# Antibody Fv design against Fumarase D

Target, Fumarase D: MDYEEAAQLRYQEMCRIVGDVVFAMVAEGHETKRVAIADVIRTEISKGLDKWDADQIQVMELAVKLLEE

Starting Fv, with each chain numbered sequentially: VH: QVQLQQPGAELVKPGASVKLSCKASGYTFTSYYINWVKQRPGQGLEWIGNIYPRSGSTNYNERFKSKATLTVDTSSSTAYMQLSSLTSDDSAVYYCARLELSDDKPDYWGQGTLVTVSA VL: EIVMTQAAPSVPVTPGESVSISCRSSKSADRFLPFSDLYWFLQRPGQSPQLLIYRTSNRASGVPDRFSGSGSGTAFTLRISRVEAEDVGVYYCLQTVLVFLTFGAGTKLELK

In silico complex, binder last:
Amino acid sequence: MDYEEAAQLRYQEMCRIVGDVVFAMVAEGHETKRVAIADVIRTEISKGLDKWDADQIQVMELAVKLLEE
Amino acid sequence: QVQLQQPGAELVKPGASVKLSCKASGYTFTSYYINWVKQRPGQGLEWIGNIYPRSGSTNYNERFKSKATLTVDTSSSTAYMQLSSLTSDDSAVYYCARLELSDDKPDYWGQGTLVTVSA
Amino acid sequence: EIVMTQAAPSVPVTPGESVSISCRSSKSADRFLPFSDLYWFLQRPGQSPQLLIYRTSNRASGVPDRFSGSGSGTAFTLRISRVEAEDVGVYYCLQTVLVFLTFGAGTKLELK
């Protein structure tokens, strides 16, 4: 797998996780401003390797950074 | 060590409001949600809501949206819950808790504040 | 709104017996399930709740191996083998969706 293909897969995984988070927040009737989404993702990151693999944590960290810019 | 310190008791009159405090120490206050939980005497736990101190973002159980208001003061590492229009149904122990719900980071509970609503 | 049902409000046991405590969620799995998790807490008399089981079946540190959790979808079970006097208290299930919490009503474990 070349670098460009790996980067695209990481981006797609990040978008999938963020989208799933947003739709779960909507389903539970909660606010979905950028900061609220970032707060929720930070909490998922804190669950660590017990729940997520290292690549998933890395893309969630990138998502938080992008959401808080 | 991580501590969540709450006053032991509050005596309040019906129709009034009360502001309960939860002072955190021993960790980075802004990095974790503070949850609030109600327990009436001899009854179960009810989740009221939570707040993320970094952002001030709140989430409420729908049953408590008109009753509770959650705030933080990050300069004093203190979370607050204001309960409004108090009735006897509001008499309970109110806990604040940092809930990680994992093996490698323990949960921390305050000792709870007993709110008594009495004329 | 999610409702967590613990059908038995209390369970009397004799020391040394094994018991199961049940918990059922009103909201079945949907496409957002990876963000829904189930937990078990014990509240002993006069104490704050203590985490026993996280994410359905994992024991928290310091919890004896006579406690085990299982289940999937909407039906979950806490099993306690060889109940001891220190196990007395109220057992709560907790379902989370992200950072949103719903407790069950509790099941009180009482020694005969």

All structures and binding outcomes here come from computational prediction, and none from experiment.

1. H:Ser57Thr in the heavy chain and L:Phe35Arg in the light chain together weaken the modelled interaction. In CDR-L1, L:Phe35 rests against target residues Asp20, Val21, Glu44 and Trp52 (target residues carry no prefix), whereas arginine only grazes Lys51. Hydrogen bonds from other binder residues to Ser46 and Lys51 also disappear. H:Thr57 in CDR-H2 keeps the hydrogen bond to Asp39 and adds contact with Ala36, so the arginine is the likelier cause, though neither mutation is tested alone.

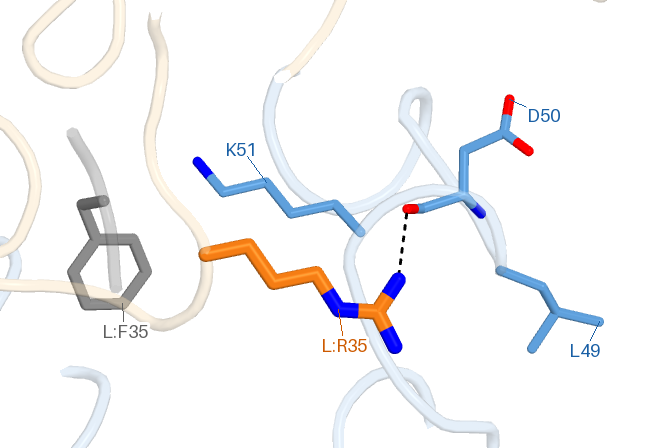
L:Phe35Arg near Leu49, Asp50 and Lys51, with the old binder overlaid on the new pose (old side chain gray, new orange, target residues blue). Dashes in these pictures mark polar contacts in a single prediction; the discussion ignores those that don't recur across predictions.

2. With L:Phe32Asn and L:Phe35Leu, both in CDR-L1, the design is predicted to bind more tightly and becomes the template, the running best on which trials build. L:Asn32 gives up the contact with Ala24. L:Leu35 loses Glu44 but stays against Asp20, Val21 and Trp52, a partly nonpolar patch suited to leucine. Since contacts are only lost, they do not explain the gain.

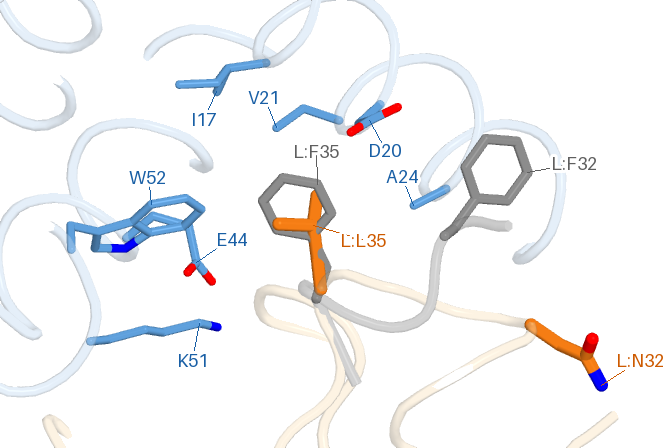
L:Phe35Leu and L:Phe32Asn with Asp20, Val21, Ala24, Glu44 and Trp52.

3. L:Val97His and L:Val99Trp in CDR-L3 give weaker predicted binding. Histidine touches Glu28 as valine does. Tryptophan keeps Val40 but trades Thr43 for Met25, His30 and Ala36. The pose moves, perhaps to accommodate the large ring: H:Tyr33 gains hydrogen bonds to Asp39 and Arg42, while H:Tyr52 and H:Ser55 lose their contacts with Asp39.

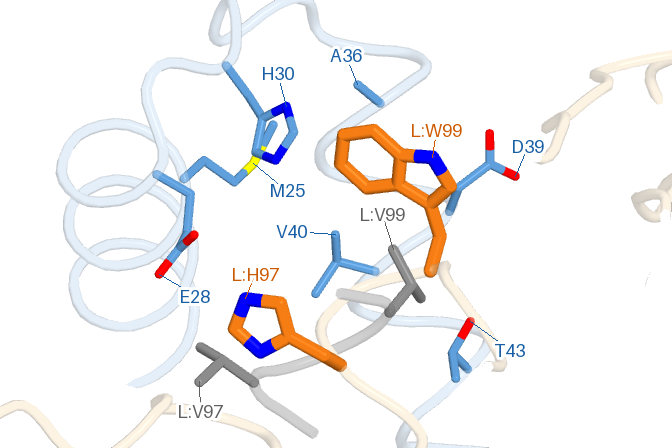
L:Val99Trp and L:Val97His with Met25, Glu28, His30, Ala36, Val40 and Thr43.

4. L:Leu35Val leaves the modelled interaction essentially unchanged. The shorter side chain touches Ala24 in place of Asp20, Val21 and Trp52, suggesting that leucine's particular contacts are replaceable. The template keeps leucine.

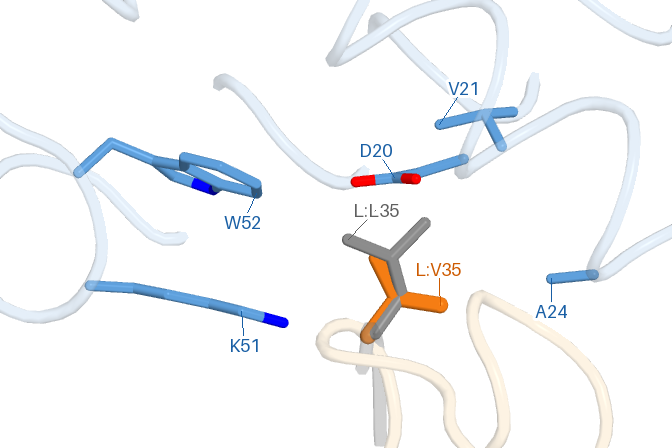
L:Leu35Val beside Asp20, Val21, Ala24 and Trp52.

5. After H:Ser55Asp and L:Arg55Asn, the modelled interaction gets much weaker. In the template, H:Ser55 in CDR-H2 hydrogen-bonds to Asp39, while L:Arg55 in CDR-L2 lies against Asp50 and Lys51, forming a salt bridge with the former. The variant has no reliable pose from which to read contacts. Placing a negative charge beside Asp39 and removing a positive one beside Asp50 could each contribute.

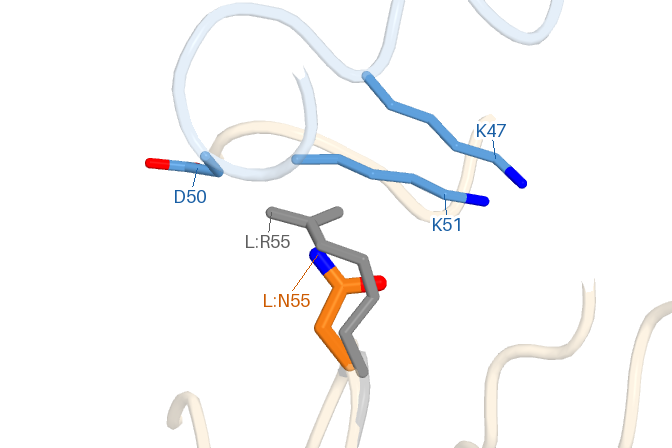
L:Arg55Asn near Lys47, Asp50 and Lys51, with the variant overlaid on the template's pose.

6. L:Val99Glu is predicted to bind far more weakly. Valine sits against Val40 and Thr43, and with glutamate the binder cannot be placed with confidence. A plausible reason is the cost of stripping water from a carboxylate to fit it into a site suited to a small nonpolar group.

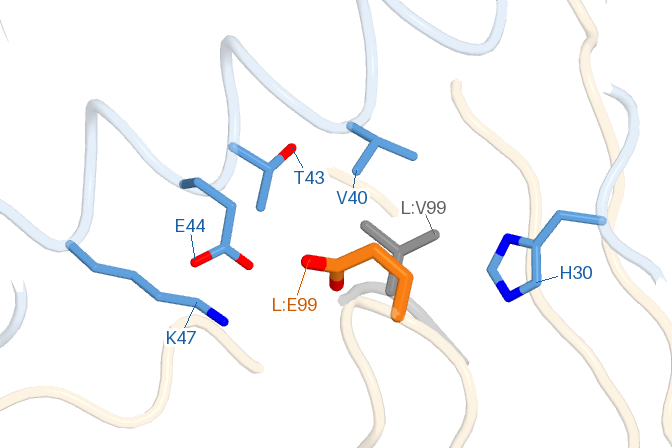
L:Val99Glu with Val40, Thr43, Glu44 and Lys47.

7. H:Asn59Gln in CDR-H2 makes little difference to predicted binding and is not kept. Asparagine only brushes His30, and the longer glutamine settles against it. Closer contact with that residue is apparently not enough by itself.

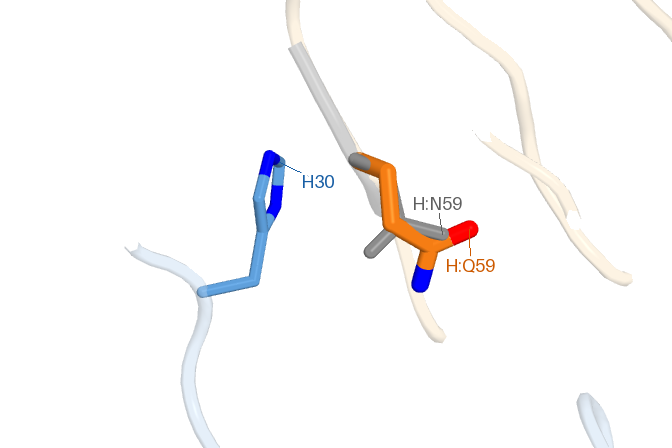
H:Asn59Gln next to His30.

8. L:Leu98Phe in CDR-L3 makes the modelled interaction much stronger and enters the template. The ring retains leucine's contacts with Val21, Val40 and Glu44 and also reaches Asp20 and Ala24, probably filling the space between these helical stretches more completely. Elsewhere, H:Tyr33 gains contact with Thr43, H:Asn59 with His30, and H:Lys105 with the Ser46 backbone. Losses include the salt bridge from L:Asp37 to Lys47.

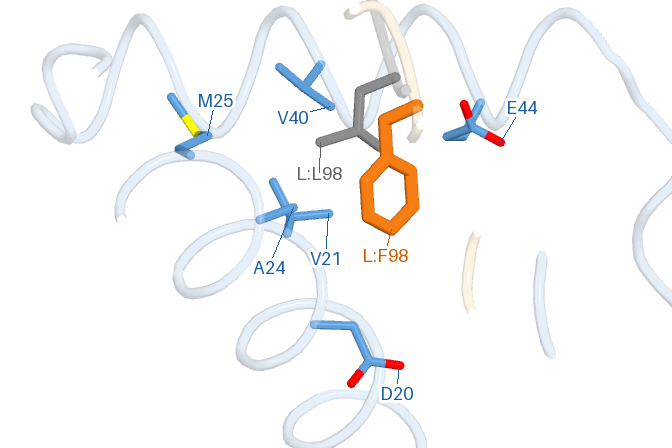
L:Leu98Phe among Asp20, Val21, Ala24, Val40 and Glu44.

9. L:Asp37Phe in CDR-L1 sharply weakens predicted binding. The template's aspartate forms a salt bridge with Lys51, and the variant yields no dependable pose. The loss may reflect the missing charge pair, the bulk of a ring at a polar site, or both.

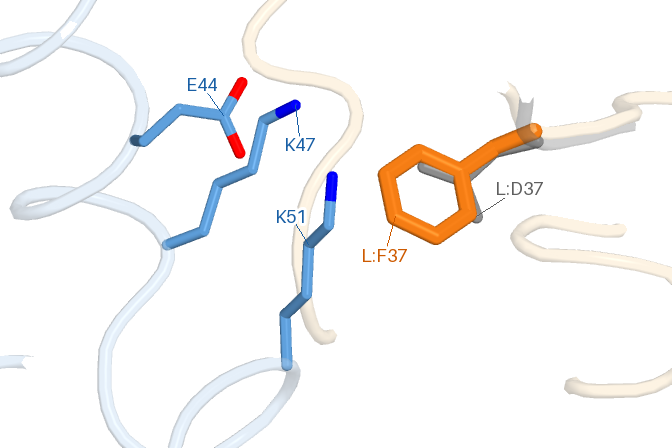
L:Asp37Phe near Glu44, Lys47 and Lys51, with the variant superposed on the template's pose.

10. With L:Arg31Leu, the modelled interaction holds about level. This CDR-L1 arginine leans on Phe23, whereas leucine finds no lasting partner, so that contact seems to contribute little. The template is unchanged.

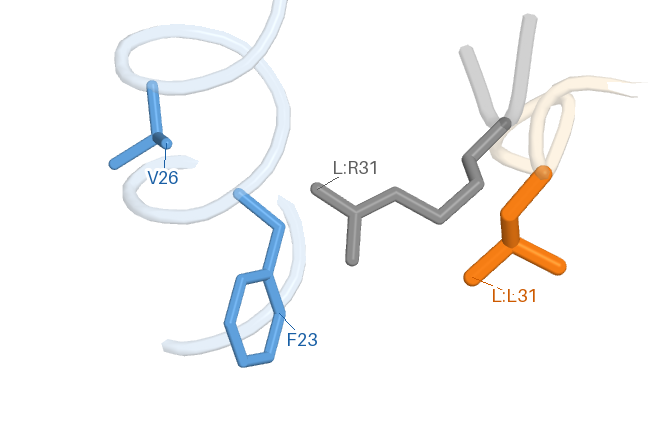
L:Arg31Leu near Phe23 and Val26.

11. H:Asn59Phe is predicted to bind more tightly and is carried forward. Asparagine touches only His30, while phenylalanine spans Met25, His30 and Val40. Given the neutral result with glutamine, covering this largely nonpolar patch is the likely benefit. In CDR-H3, H:Ser102 and H:Asp103 now meet Lys47 and Asp50 respectively, although H:Ser57 loses Ala36 and Asp39, and L:Val99 loses Val40.

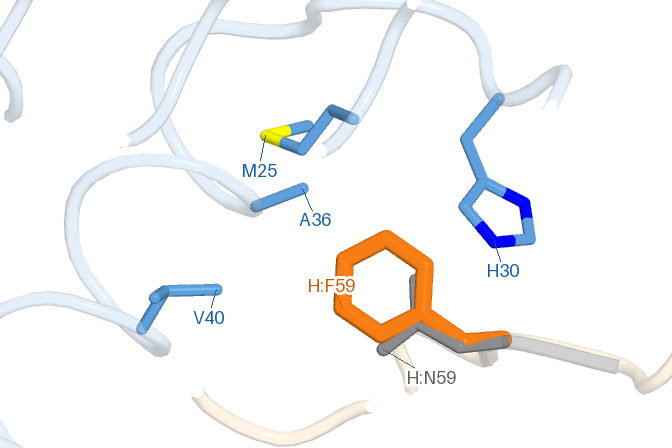
H:Asn59Phe with Met25, His30, Ala36 and Val40.

12. L:Phe98Asp leaves the modelled interaction far weaker. Aspartate touches Val40, Thr43 and Glu44 but no longer reaches Asp20, Val21 or Ala24, and its charge lies close to that of Glu44. H:Phe59 also slips off Met25. Lost nonpolar packing and charge repulsion probably outweigh the new heavy-chain hydrogen bonds to Asp39.

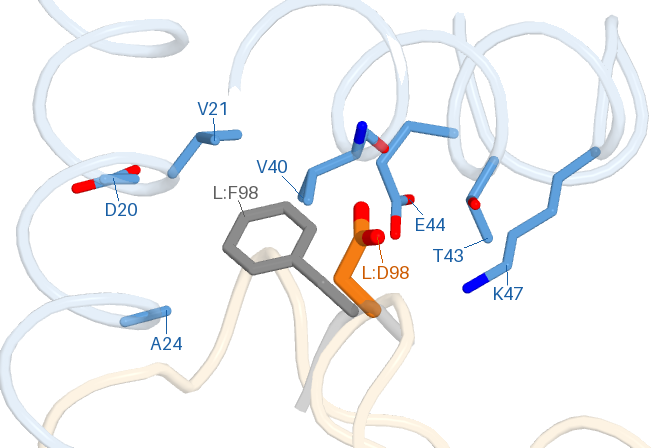
L:Phe98Asp among Asp20, Val21, Ala24, Val40, Thr43 and Glu44.

13. H:Asp103Ser has no appreciable effect on predicted binding, and the template keeps aspartate. Serine replaces simple contact with Asp50 by hydrogen bonding, while neighbouring H:Ser102 loses Lys47. The changes may cancel, or the new bonds may offer little over bonds to water.

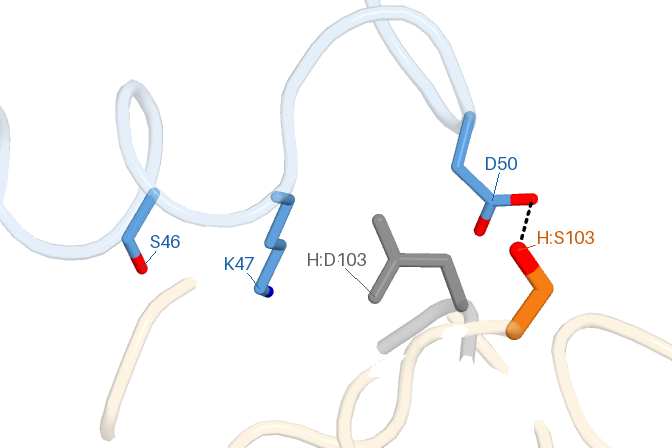
H:Asp103Ser beside Ser46, Lys47 and Asp50.

14. Combining H:Tyr52Asn and H:Phe59Val in CDR-H2 greatly weakens the modelled interaction. In the template, H:Tyr52 lies against Asp39 and Arg42, and H:Phe59 covers Met25, His30 and Val40. The variant's pose is too uncertain to interpret. Both mutations swap a broad ring for a smaller group and presumably sacrifice packing, but their shares cannot be separated.

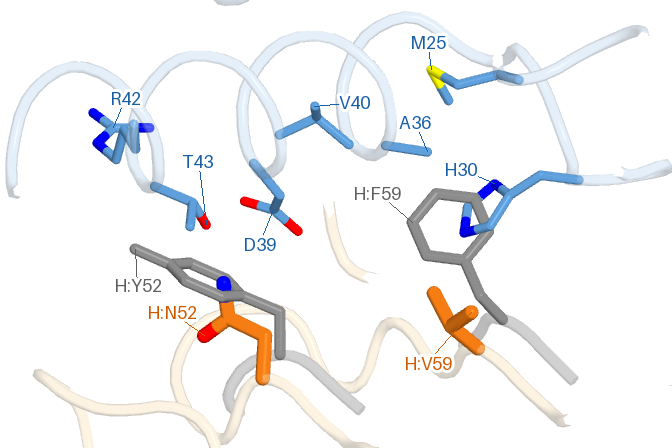
H:Phe59Val and H:Tyr52Asn with Met25, His30, Asp39, Val40 and Arg42.

15. The variant with H:Tyr33Gly and L:Tyr54Trp is predicted to bind much more weakly. Glycine removes the CDR-H1 ring that rests on Asp39 and Thr43. In the light framework, tryptophan presses against Asp50, which tyrosine only skims. Among other rearrangements, L:Arg55 loses its salt bridge to Asp50 and H:Tyr52 leaves Arg42. The missing ring is a plausible cause, though the tryptophan may also contribute.

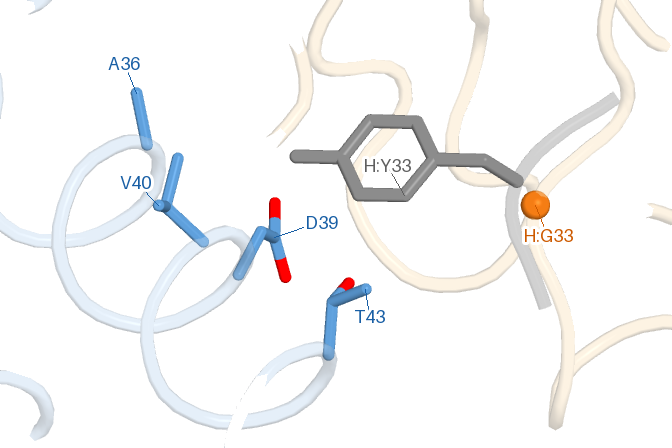
H:Tyr33Gly near Ala36, Asp39, Val40 and Thr43.

16. L:Tyr54Ser gives about the same predicted binding and is not adopted. The faint contact with Asp50 vanishes, as do the L:Arg55 salt bridge and the contacts of H:Ser102 and H:Asp103, while H:Asp104 approaches the like-charged Asp50. This tolerance suggests that losing that salt bridge does not alone explain trials 5 and 15.

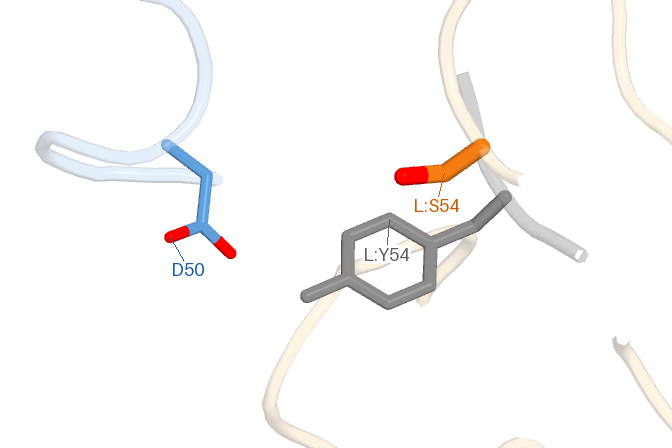
L:Tyr54Ser next to Asp50.

17. With H:Asp103Glu and L:Phe100Leu, the modelled interaction gets weaker. Glutamate makes a backbone hydrogen bond with Asp50 but brings like charges together, and H:Ser102 loses Lys47. In CDR-L3, leucine keeps Glu28 and His30 but lacks the ring's contacts with Ala24 and Met25. Either repulsion or reduced packing could be responsible.

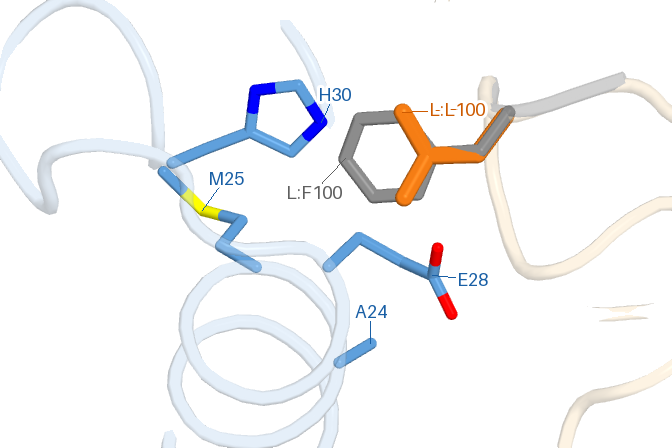
L:Phe100Leu with Ala24, Met25, Glu28 and His30.

The best design is the template from trial 11, carrying L:Phe32Asn, L:Phe35Leu, L:Leu98Phe and H:Asn59Phe. Its interface is modelled with confidence, and it is predicted to bind far more tightly than the starting Fv.

Final sequence: VH: QVQLQQPGAELVKPGASVKLSCKASGYTFTSYYINWVKQRPGQGLEWIGNIYPRSGSTFYNERFKSKATLTVDTSSSTAYMQLSSLTSDDSAVYYCARLELSDDKPDYWGQGTLVTVSA VL: EIVMTQAAPSVPVTPGESVSISCRSSKSADRNLPLSDLYWFLQRPGQSPQLLIYRTSNRASGVPDRFSGSGSGTAFTLRISRVEAEDVGVYYCLQTVFVFLTFGAGTKLELK

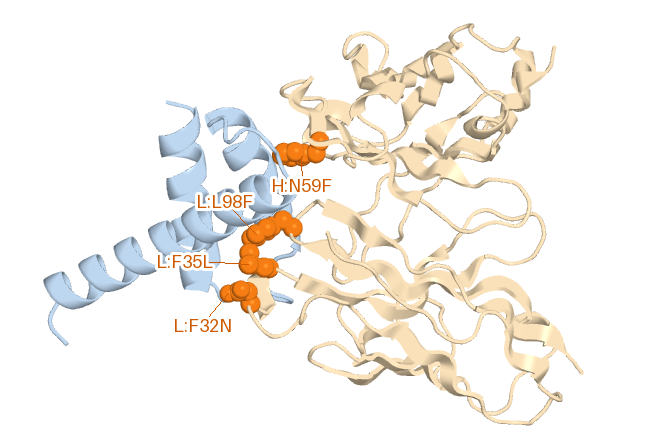
The final complex, with the target pale blue, the binder pale orange and side chains that differ from the start as orange spheres.

Against this target, the predictions favor aromatic coverage of the nonpolar helical surface around Val21, Ala24, Met25 and Val40. The clearest evidence is for L:Phe98 and H:Phe59, each of which strengthens the modelled interaction as a single mutation. L:Phe100 covers the same region, while H:Tyr33 and H:Tyr52 lie over Asp39, Arg42 and Thr43. These rings appear worth keeping, although each is replaced only in a double mutant. Smaller nonpolar side chains suit other sites: valine at L:99, and leucine or valine at L:35.

At the polar contacts, the predictions favor L:Asp37 opposite Lys51. With less certainty, they also support keeping H:Ser55 as a hydrogen-bond donor to Asp39 and L:Arg55 against Asp50 and Lys51. Positions L:31, L:54 and H:103 each tolerate a smaller side chain without gain.

The predictions argue against acidic residues at L:98 or L:99 and against phenylalanine at L:37. On the weaker evidence of paired mutations, they also disfavor tryptophan at L:99, arginine at L:35, and bringing negative charge close to Asp39.